The target is a hotdog fold thioesterase from Erythrobacteraceae.

Target sequence: MGAEFVSFDKDTNTVTINFTAPEVFITPRGSVQGGLVAGFLDETMGWAHTYSTNGEYSPLMLDVNFSLLRPVRQGPLVAKGTVIKAGKRIVFLSAELMEPDGTILARGTSTCIPTPNPGIDLSVPR

Starting nanobody, numbered sequentially along the chain: DVQLVESGGGLVQPGGSLRLSCAASGRTFSLRTMGWFRQAPGKAREFVVAIEGDGSTDDAVSLEGRFTISRDNAKNTVYLQINSLRPEDTAVYYCASRLPGPSKNYSGEEGYLYWGQGTLVTVSS

The two are predicted to dock like this:
Amino acid sequence: MGAEFVSFDKDTNTVTINFTAPEVFITPRGSVQGGLVAGFLDETMGWAHTYSTNGEYSPLMLDVNFSLLRPVRQGPLVAKGTVIKAGKRIVFLSAELMEPDGTILARGTSTCIPTPNPGIDLSVPR
Amino acid sequence: DVQLVESGGGLVQPGGSLRLSCAASGRTFSLRTMGWFRQAPGKAREFVVAIEGDGSTDDAVSLEGRFTISRDNAKNTVYLQINSLRPEDTAVYYCASRLPGPSKNYSGEEGYLYWGQGTLVTVSS
Repeated sequence: MGAEFVSFDKDTNTVTINFTAPEVFITPRGSVQGGLVAGFLDETMGWAHTYSTNGEYSPLMLDVNFSLLRPVRQGPLVAKGTVIKAGKRIVFLSAELMEPDGTILARGTSTCIPTPNPGIDLSVPR
Repeated sequence: DVQLVESGGGLVQPGGSLRLSCAASGRTFSLRTMGWFRQAPGKAREFVVAIEGDGSTDDAVSLEGRFTISRDNAKNTVYLQINSLRPEDTAVYYCASRLPGPSKNYSGEEGYLYWGQGTLVTVSS
């Protein structure tokens, strides 16, 4: 999948992830299948939530809504995921998928339930 | 936020051994990948070795097993055992902490959001 963490901005709760769309994802029409584009967006939104909670929670994703704006081609991609609103019960997420030059290819939104990670040491204070 | 404090640095003779420790704060230690980096005088900081929460390790190819990382999740502590010390191992050694990512490439500094102040290791020539 070629996915690499790039950065997390604590002020905007925004994660940046690099992807590489492999040849095997390409349909005969020369672009990435739409469901796989949604996969890039979904993964990115999940990481935005996880990083925004400093690893204490992982998202249970309830939906993924997305729009395909331009064809996604084989090669390098940049995704940015953002926590739009973090409620106690429901968290709202967004993501954009773009070419390295910033051309936006797809956008998505999602809602999730914050789920505590099982590896947290409860004997240590926050 | 995570705070990291290294200890155990000092002066050692070539061929000797040294054990570094890094105490971490916070309740997410068992989920984190912990890494050791080092910076020799006049050089860029470089990756040494990392250990995942489950104990899986990844080390720099050039170190050829002289550096052994381990962790004690009950004590929120990661260790670096350095054997067969050489003068080129002289550096400030930094402990760093990151969350898991979409890949297992732990050699890049940008993934590590928290860093210790470093501990100096000097190997006399």

All structures and outcomes here are computed predictions, and none comes from an experiment.

## Variant 1: positions 33, 58, 101 and 110

The binder takes isoleucine in place of Thr33, histidine in place of Asp58, phenylalanine in place of Gly101 and arginine in place of Glu110, and the modelled interface improves over the starting design.

In CDR3, Gly101 only grazes target Trp47 and Tyr51, whereas phenylalanine rests against Trp47 and hydrogen-bonds to Tyr51 through its backbone. Glu110, in the same loop, skims target Phe5 and Val6, while arginine settles against Val6. Positions 33 (CDR1) and 58 (CDR2) make no lasting target contact before or after. Elsewhere, binder Asn105 gains a hydrogen bond to target Glu4, and binder Pro100 loses its backbone bond to Tyr51.

An aromatic ring covering a hydrophobic surface is a plausible source of the gain, but no swap is tested alone. All four carry forward into the parent, the running best on which later variants are built.

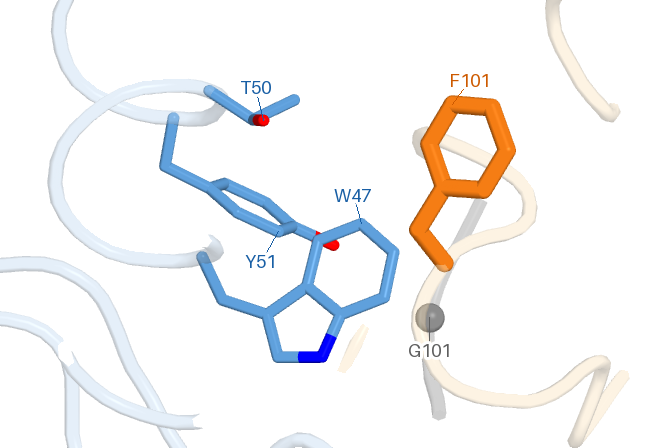
Phenylalanine in place of binder Gly101, with the old residue in gray, the new side chain in orange and target Trp47, Thr50 and Tyr51 in blue. Only one of the repeated predictions is pictured each time, with dashes for its possible hydrogen bonds; some don't hold up in repeat predictions, and the text doesn't count them.

## Variant 2: position 99

Phenylalanine in place of Leu99 is predicted to impair binding severely. In the parent, this CDR3 leucine lies against target Tyr51, Asn54 and Gly55. The variant cannot be placed reliably on the target, so there are no new contacts to compare. A larger, flat ring may suit this spot less well than a branched aliphatic chain.

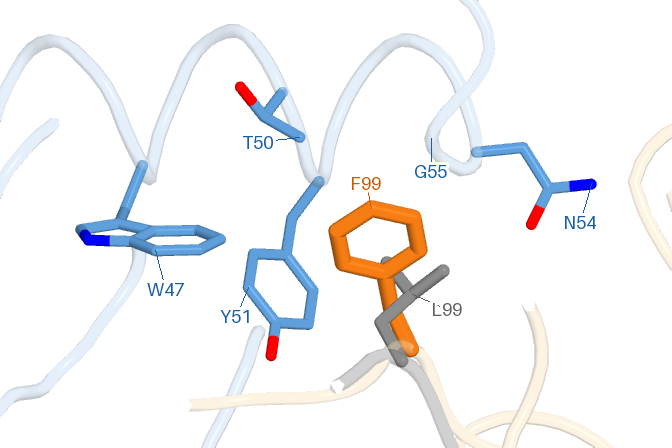
Phenylalanine in place of binder Leu99, beside target Trp47, Tyr51, Asn54 and Gly55.

## Variant 3: position 27

With glycine in place of Arg27, the variant is far inferior by the score. The CDR1 arginine forms a salt bridge with target Glu56, lies along Leu122, Val124 and Arg126 in the target's tail, and hydrogen-bonds to the backbone of Leu122 and Val124. With glycine, no dependable binding arrangement emerges. The long, charged side chain probably acts as an anchor despite the like charge of Arg126, and glycine may also loosen the loop.

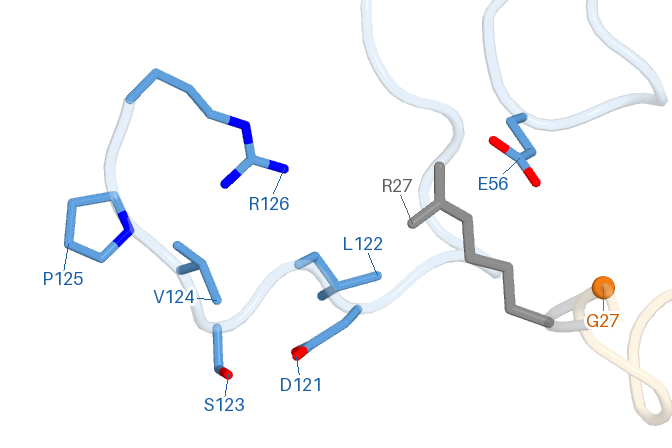
Glycine in place of binder Arg27, with target Glu56 and the stretch from Asp121 to Arg126.

## Variant 4: position 32

Leucine in place of Arg32 is expected to hurt. This CDR1 arginine hydrogen-bonds to both the side chain and the backbone of target Asn54. Leucine has no side-chain donor and makes no stable contact. Binder Tyr114 also loses its bond to Asn54, while binder Thr28 gains one, which suggests that the swap disturbs a shared polar network.

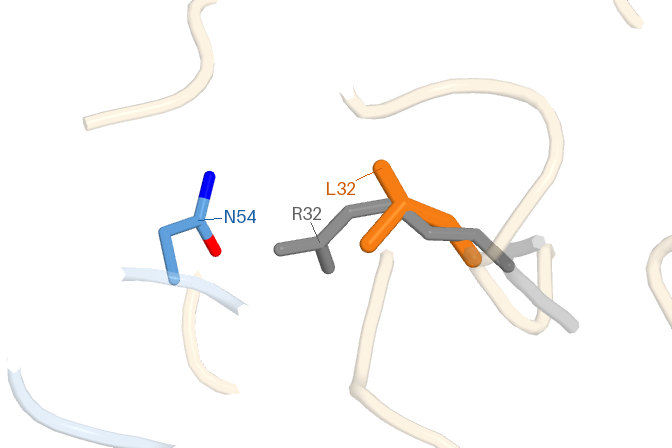
Leucine in place of binder Arg32, next to target Asn54.

## Variant 5: positions 26, 99, 103 and 114

This variant combines aspartate in place of Gly26, phenylalanine in place of Leu99, valine in place of Ser103 and asparagine in place of Tyr114. The modelled interface deteriorates sharply.

In CDR1, Gly26 only brushes target Arg126, while aspartate bonds to target Asn54 but brings negative charge near Glu56. In CDR3, Phe99 keeps leucine's neighbours, Val103 touches target Glu4 without serine's hydrogen bonds to Glu4 and the Ala3 backbone, and Asn114 loses tyrosine's hold on Asn54. The blame cannot be divided, although Phe99 alone is already very unfavorable in variant 2.

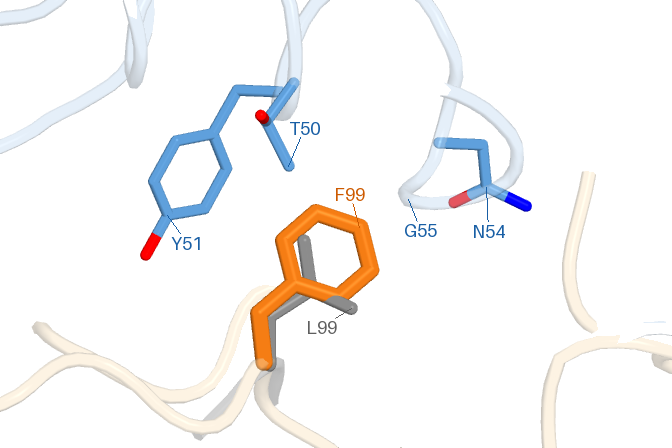
Phenylalanine in place of binder Leu99, with target Thr50, Tyr51, Asn54 and Gly55.

## Variant 6: position 102

Tyrosine in place of Pro102 is expected to hurt badly. The CDR3 proline nestles among target Ala3, Phe5, Ile17 and Trp47. Tyrosine keeps Ala3 and Trp47 and adds a hydrogen bond to target Glu43, but leaves Phe5 and Ile17. The bond from binder Asn105 to target Glu4 also goes. The new polar contact apparently cannot repay the loss of proline's compact fit or its restraint on the loop.

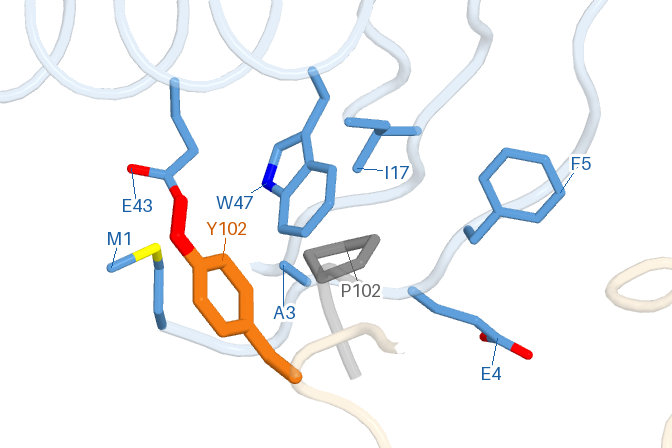
Tyrosine in place of binder Pro102, among target Ala3, Phe5, Ile17, Glu43 and Trp47.

## Variant 7: position 114

On its own, asparagine in place of Tyr114 is predicted to impair binding greatly. The tyrosine, at the end of CDR3, both leans on target Asn54 and hydrogen-bonds to it, while the shorter asparagine hardly reaches. Binder Arg32 also trades a hydrogen bond to Asn54 for a salt bridge with target Glu56. Polarity alone seems insufficient here without the ring's reach and surface.

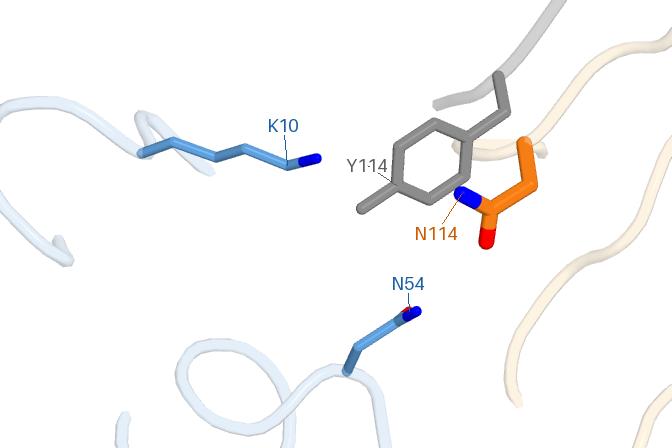
Asparagine in place of binder Tyr114, near target Lys10 and Asn54.

## Variant 8: position 31

Isoleucine in place of Leu31 is superior by the score, and this variant becomes the parent. Both residues sit against target Ile120 from CDR1, so the contacts do not explain the gain. Isoleucine stays hydrophobic but branches closer to the backbone, which may fit the local shape better.

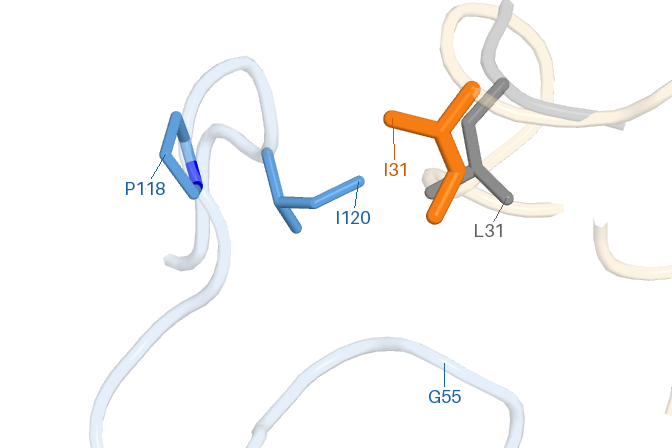
Isoleucine in place of binder Leu31, with target Gly55, Pro118 and Ile120.

## Variant 9: position 102

When the new parent takes tyrosine in place of Pro102, the modelled interface deteriorates. Tyrosine again bonds to target Glu43 and touches Trp47, but gives up proline's contacts with Ala3, Glu4, Phe5 and Ile17. Hydrogen bonds also disappear between binder Phe101 and target Tyr51, and between binder Ser103 and target Ala3. The bulky ring appears to unsettle its CDR3 neighbours.

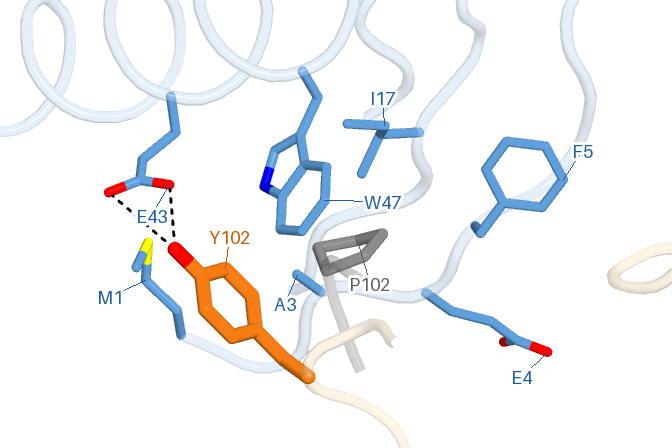
Tyrosine in place of binder Pro102, shown with target Ala3, Glu4, Phe5, Ile17, Glu43 and Trp47.

## Variant 10: position 32

Threonine in place of Arg32 is inferior by the score. Arginine's hydrogen bonds to target Asn54 vanish, and the short threonine finds no regular partner. Binder Tyr114 comes away from Asn54, as does binder Arg110 from target Val6. As with leucine, binder Thr28 picks up a bond to Asn54, which seems a poor substitute for the parent's arrangement.

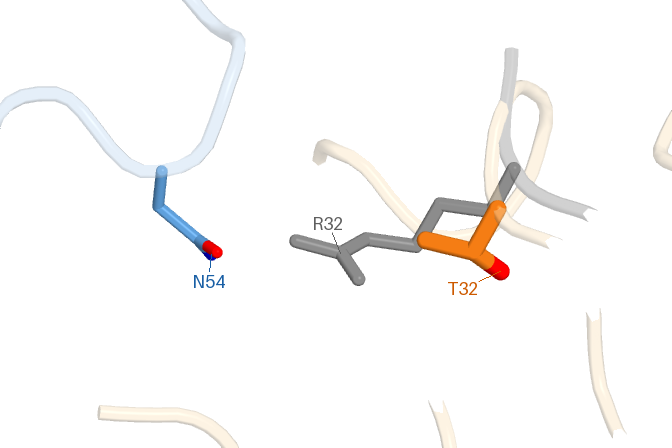
Threonine in place of binder Arg32, beside target Asn54.

## Variant 11: position 30

Proline in place of Ser30 is predicted to improve binding, and the swap is carried forward. The CDR1 serine hydrogen-bonds to the backbone of target Gly119, which proline only brushes. Nearby, however, binder Arg27 gains contact with target Ile120, and binder Ile31 with Gly119. In CDR3, Phe101 picks up target Ala3 but loses its backbone bond to Tyr51, and binder Pro102 leaves target Ala3 and Glu4. Proline restricts the backbone and may hold CDR1 in a shape that presents its neighbours better.

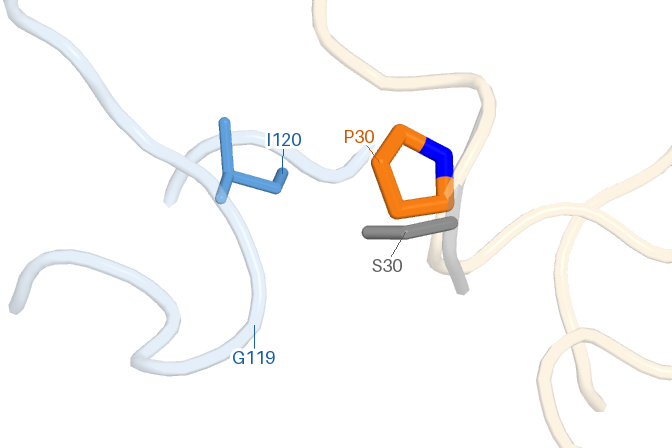
Proline in place of binder Ser30, near target Gly119 and Ile120.

## Variant 12: position 32

With asparagine in place of Arg32, the modelled interface deteriorates severely. Arginine bonds to target Asn54, whereas asparagine, though able to form hydrogen bonds, makes no persistent contact. Binder Arg27 loses target Ile120, and binder Phe101 exchanges contacts with target Ala3 and Glu4 for Thr50 and a backbone bond to Tyr51. A short, neutral amide probably lacks both the reach and the charge that suit this position.

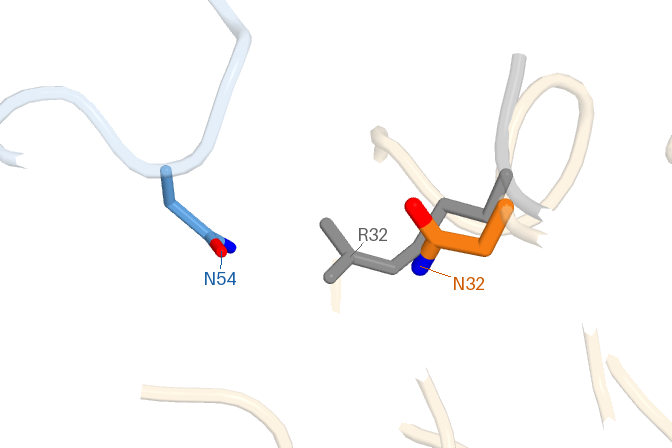
Asparagine in place of binder Arg32, with target Asn54.

## Variant 13: position 31

Proline in place of Ile31 is far inferior by the score. Isoleucine spans target Gly55, Gly119 and Ile120, of which proline keeps only Ile120. The binder shifts on the target, and although some new contacts form, its framework Asp1 loses a salt bridge with target Lys10 and its Arg27 loses Ile120 and the bond to the target's Leu122 backbone. Unlike position 30, this position seems to need a projecting hydrophobic side chain, and a second consecutive proline may distort the loop.

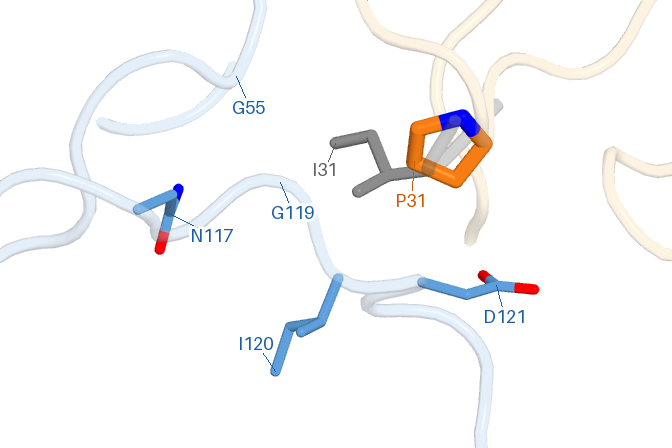
Proline in place of binder Ile31, with target Gly55, Asn117, Gly119, Ile120 and Asp121.

## Variant 14: position 32

Glutamine in place of Arg32 is predicted to impair binding. Like arginine, glutamine hydrogen-bonds to target Asn54, so that bond alone cannot explain the preference. Binder Tyr114 again loses its hold on Asn54 while binder Thr28 gains a bond to it. Arginine's length or charge may support the surrounding network in a way that none of the substitutes can.

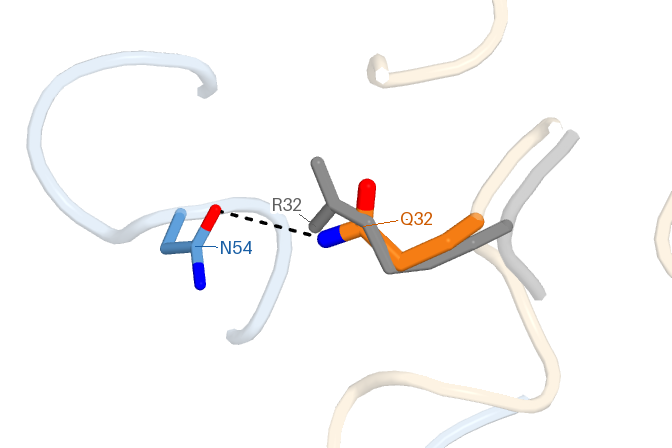
Glutamine in place of binder Arg32, alongside target Asn54.

## Variant 15: position 105

Lysine in place of Asn105 leaves the score essentially unchanged, and the parent is kept. The CDR3 asparagine has only a glancing contact with target Glu4, while lysine lies against it and forms a salt bridge. Binder Arg27 meanwhile loses contact with target Ile120. The two effects may cancel, or the charge pair may barely repay the cost of shedding water.

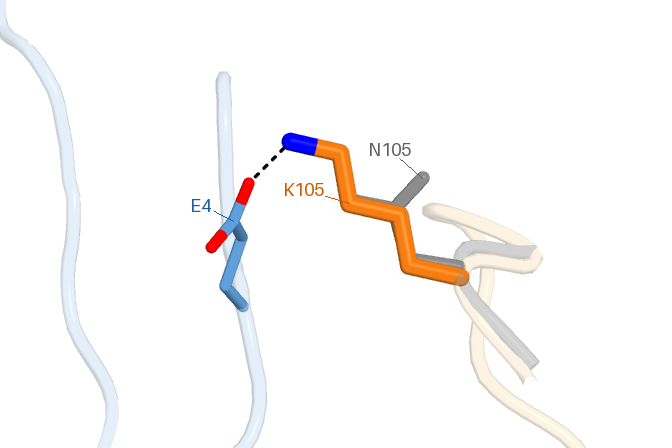
Lysine in place of binder Asn105, next to target Glu4.

## Variant 16: positions 28, 32, 103 and 113

Together, arginine in place of Thr28, isoleucine in place of Arg32, asparagine in place of Ser103 and arginine in place of Leu113 are expected to hurt greatly.

In the parent, Thr28 touches target Glu56 and Ile120, Arg32 bonds to target Asn54, Ser103 bonds to target Glu4, and Leu113 in CDR3 lies against target Phe5 and Tyr51. The variant yields no trustworthy complex to compare. Losing Arg32 is a likely contributor, and putting a charge at leucine's hydrophobic contact may be another, but the effects cannot be separated.

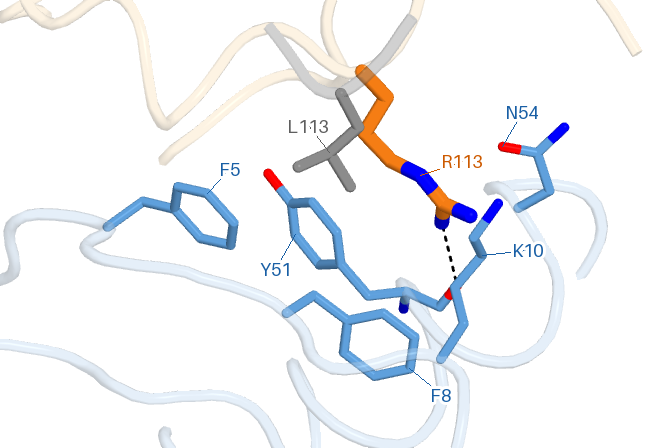
Arginine in place of binder Leu113, with target Phe5, Phe8, Lys10, Tyr51 and Asn54.

## Variant 17: position 31

Serine in place of Ile31 makes the modelled interface deteriorate steeply. Where isoleucine covers target Gly55, Gly119 and Ile120, the small polar serine only just reaches Ile120. Binder Arg27 also loses Ile120, and binder Tyr114 loses a hydrogen bond to target Lys10. Taken with leucine and proline, this suggests that the site rewards hydrophobic bulk of a particular shape.

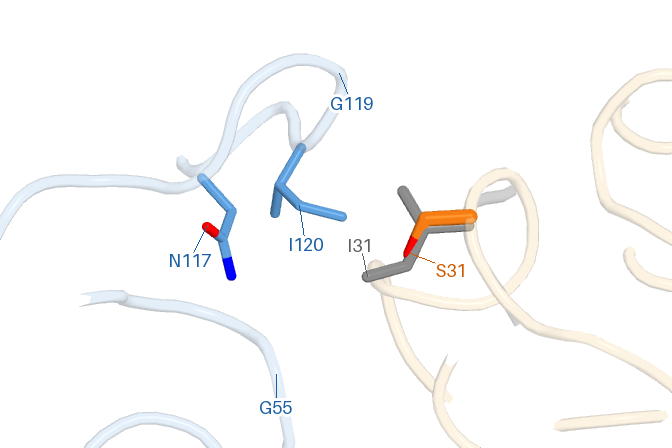
Serine in place of binder Ile31, near target Gly55, Asn117, Gly119 and Ile120.

## The resulting design

The best design overall is variant 11, which is far superior to the start by the score and has a confidently predicted interface. It carries Ile33, His58, Phe101 and Arg110 from variant 1, Ile31 from variant 8, and its own Pro30.

Final sequence: DVQLVESGGGLVQPGGSLRLSCAASGRTFPIRIMGWFRQAPGKAREFVVAIEGDGSTHDAVSLEGRFTISRDNAKNTVYLQINSLRPEDTAVYYCASRLPFPSKNYSGERGYLYWGQGTLVTVSS

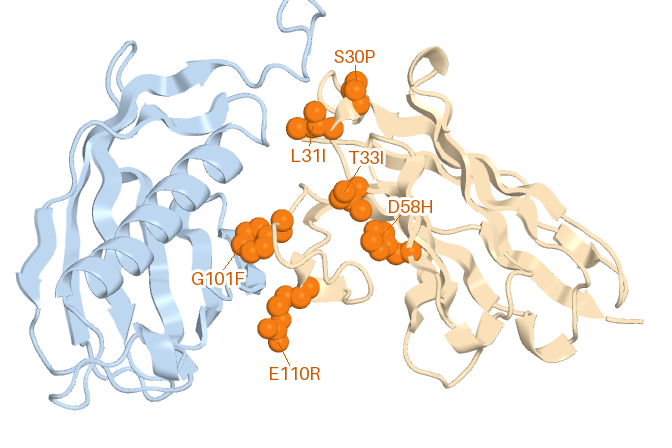
The whole final complex, with the target in pale blue, the binder in pale orange and the side chains that differ from the start as orange spheres.

## What this target wants from a binder

In CDR1, the predictions favor arginine at 27 to pair with target Glu56 and hold the target's tail, proline at 30, and isoleucine at 31 against target Gly55, Gly119 and Ile120. Around target Asn54 they favor long hydrogen-bonding side chains, namely binder Arg32 and Tyr114, with the latter also reaching target Lys10.

In CDR3, they favor hydrophobic residues of matching size: leucine at 99 against target Tyr51 and compact proline at 102 against target Trp47. Binder Phe101 spreads across the target patch around Phe5, Ile17, Trp47 and Tyr51, though its contribution is never isolated. Nor are those of the binder's supporting residues: Asp1 at target Lys10, Thr28 at Glu56 and Ile120, Ser103 at Glu4, Arg110 at Val6, and Leu113 at Phe5 and Tyr51.

The predictions disfavor glycine at binder position 27, serine or proline at 31, every shorter, neutral replacement tried at 32, aromatic rings at 99 or 102, and asparagine at 114. An added hydrogen bond or salt bridge is no guarantee of better predicted binding, especially when existing packing is lost along the way.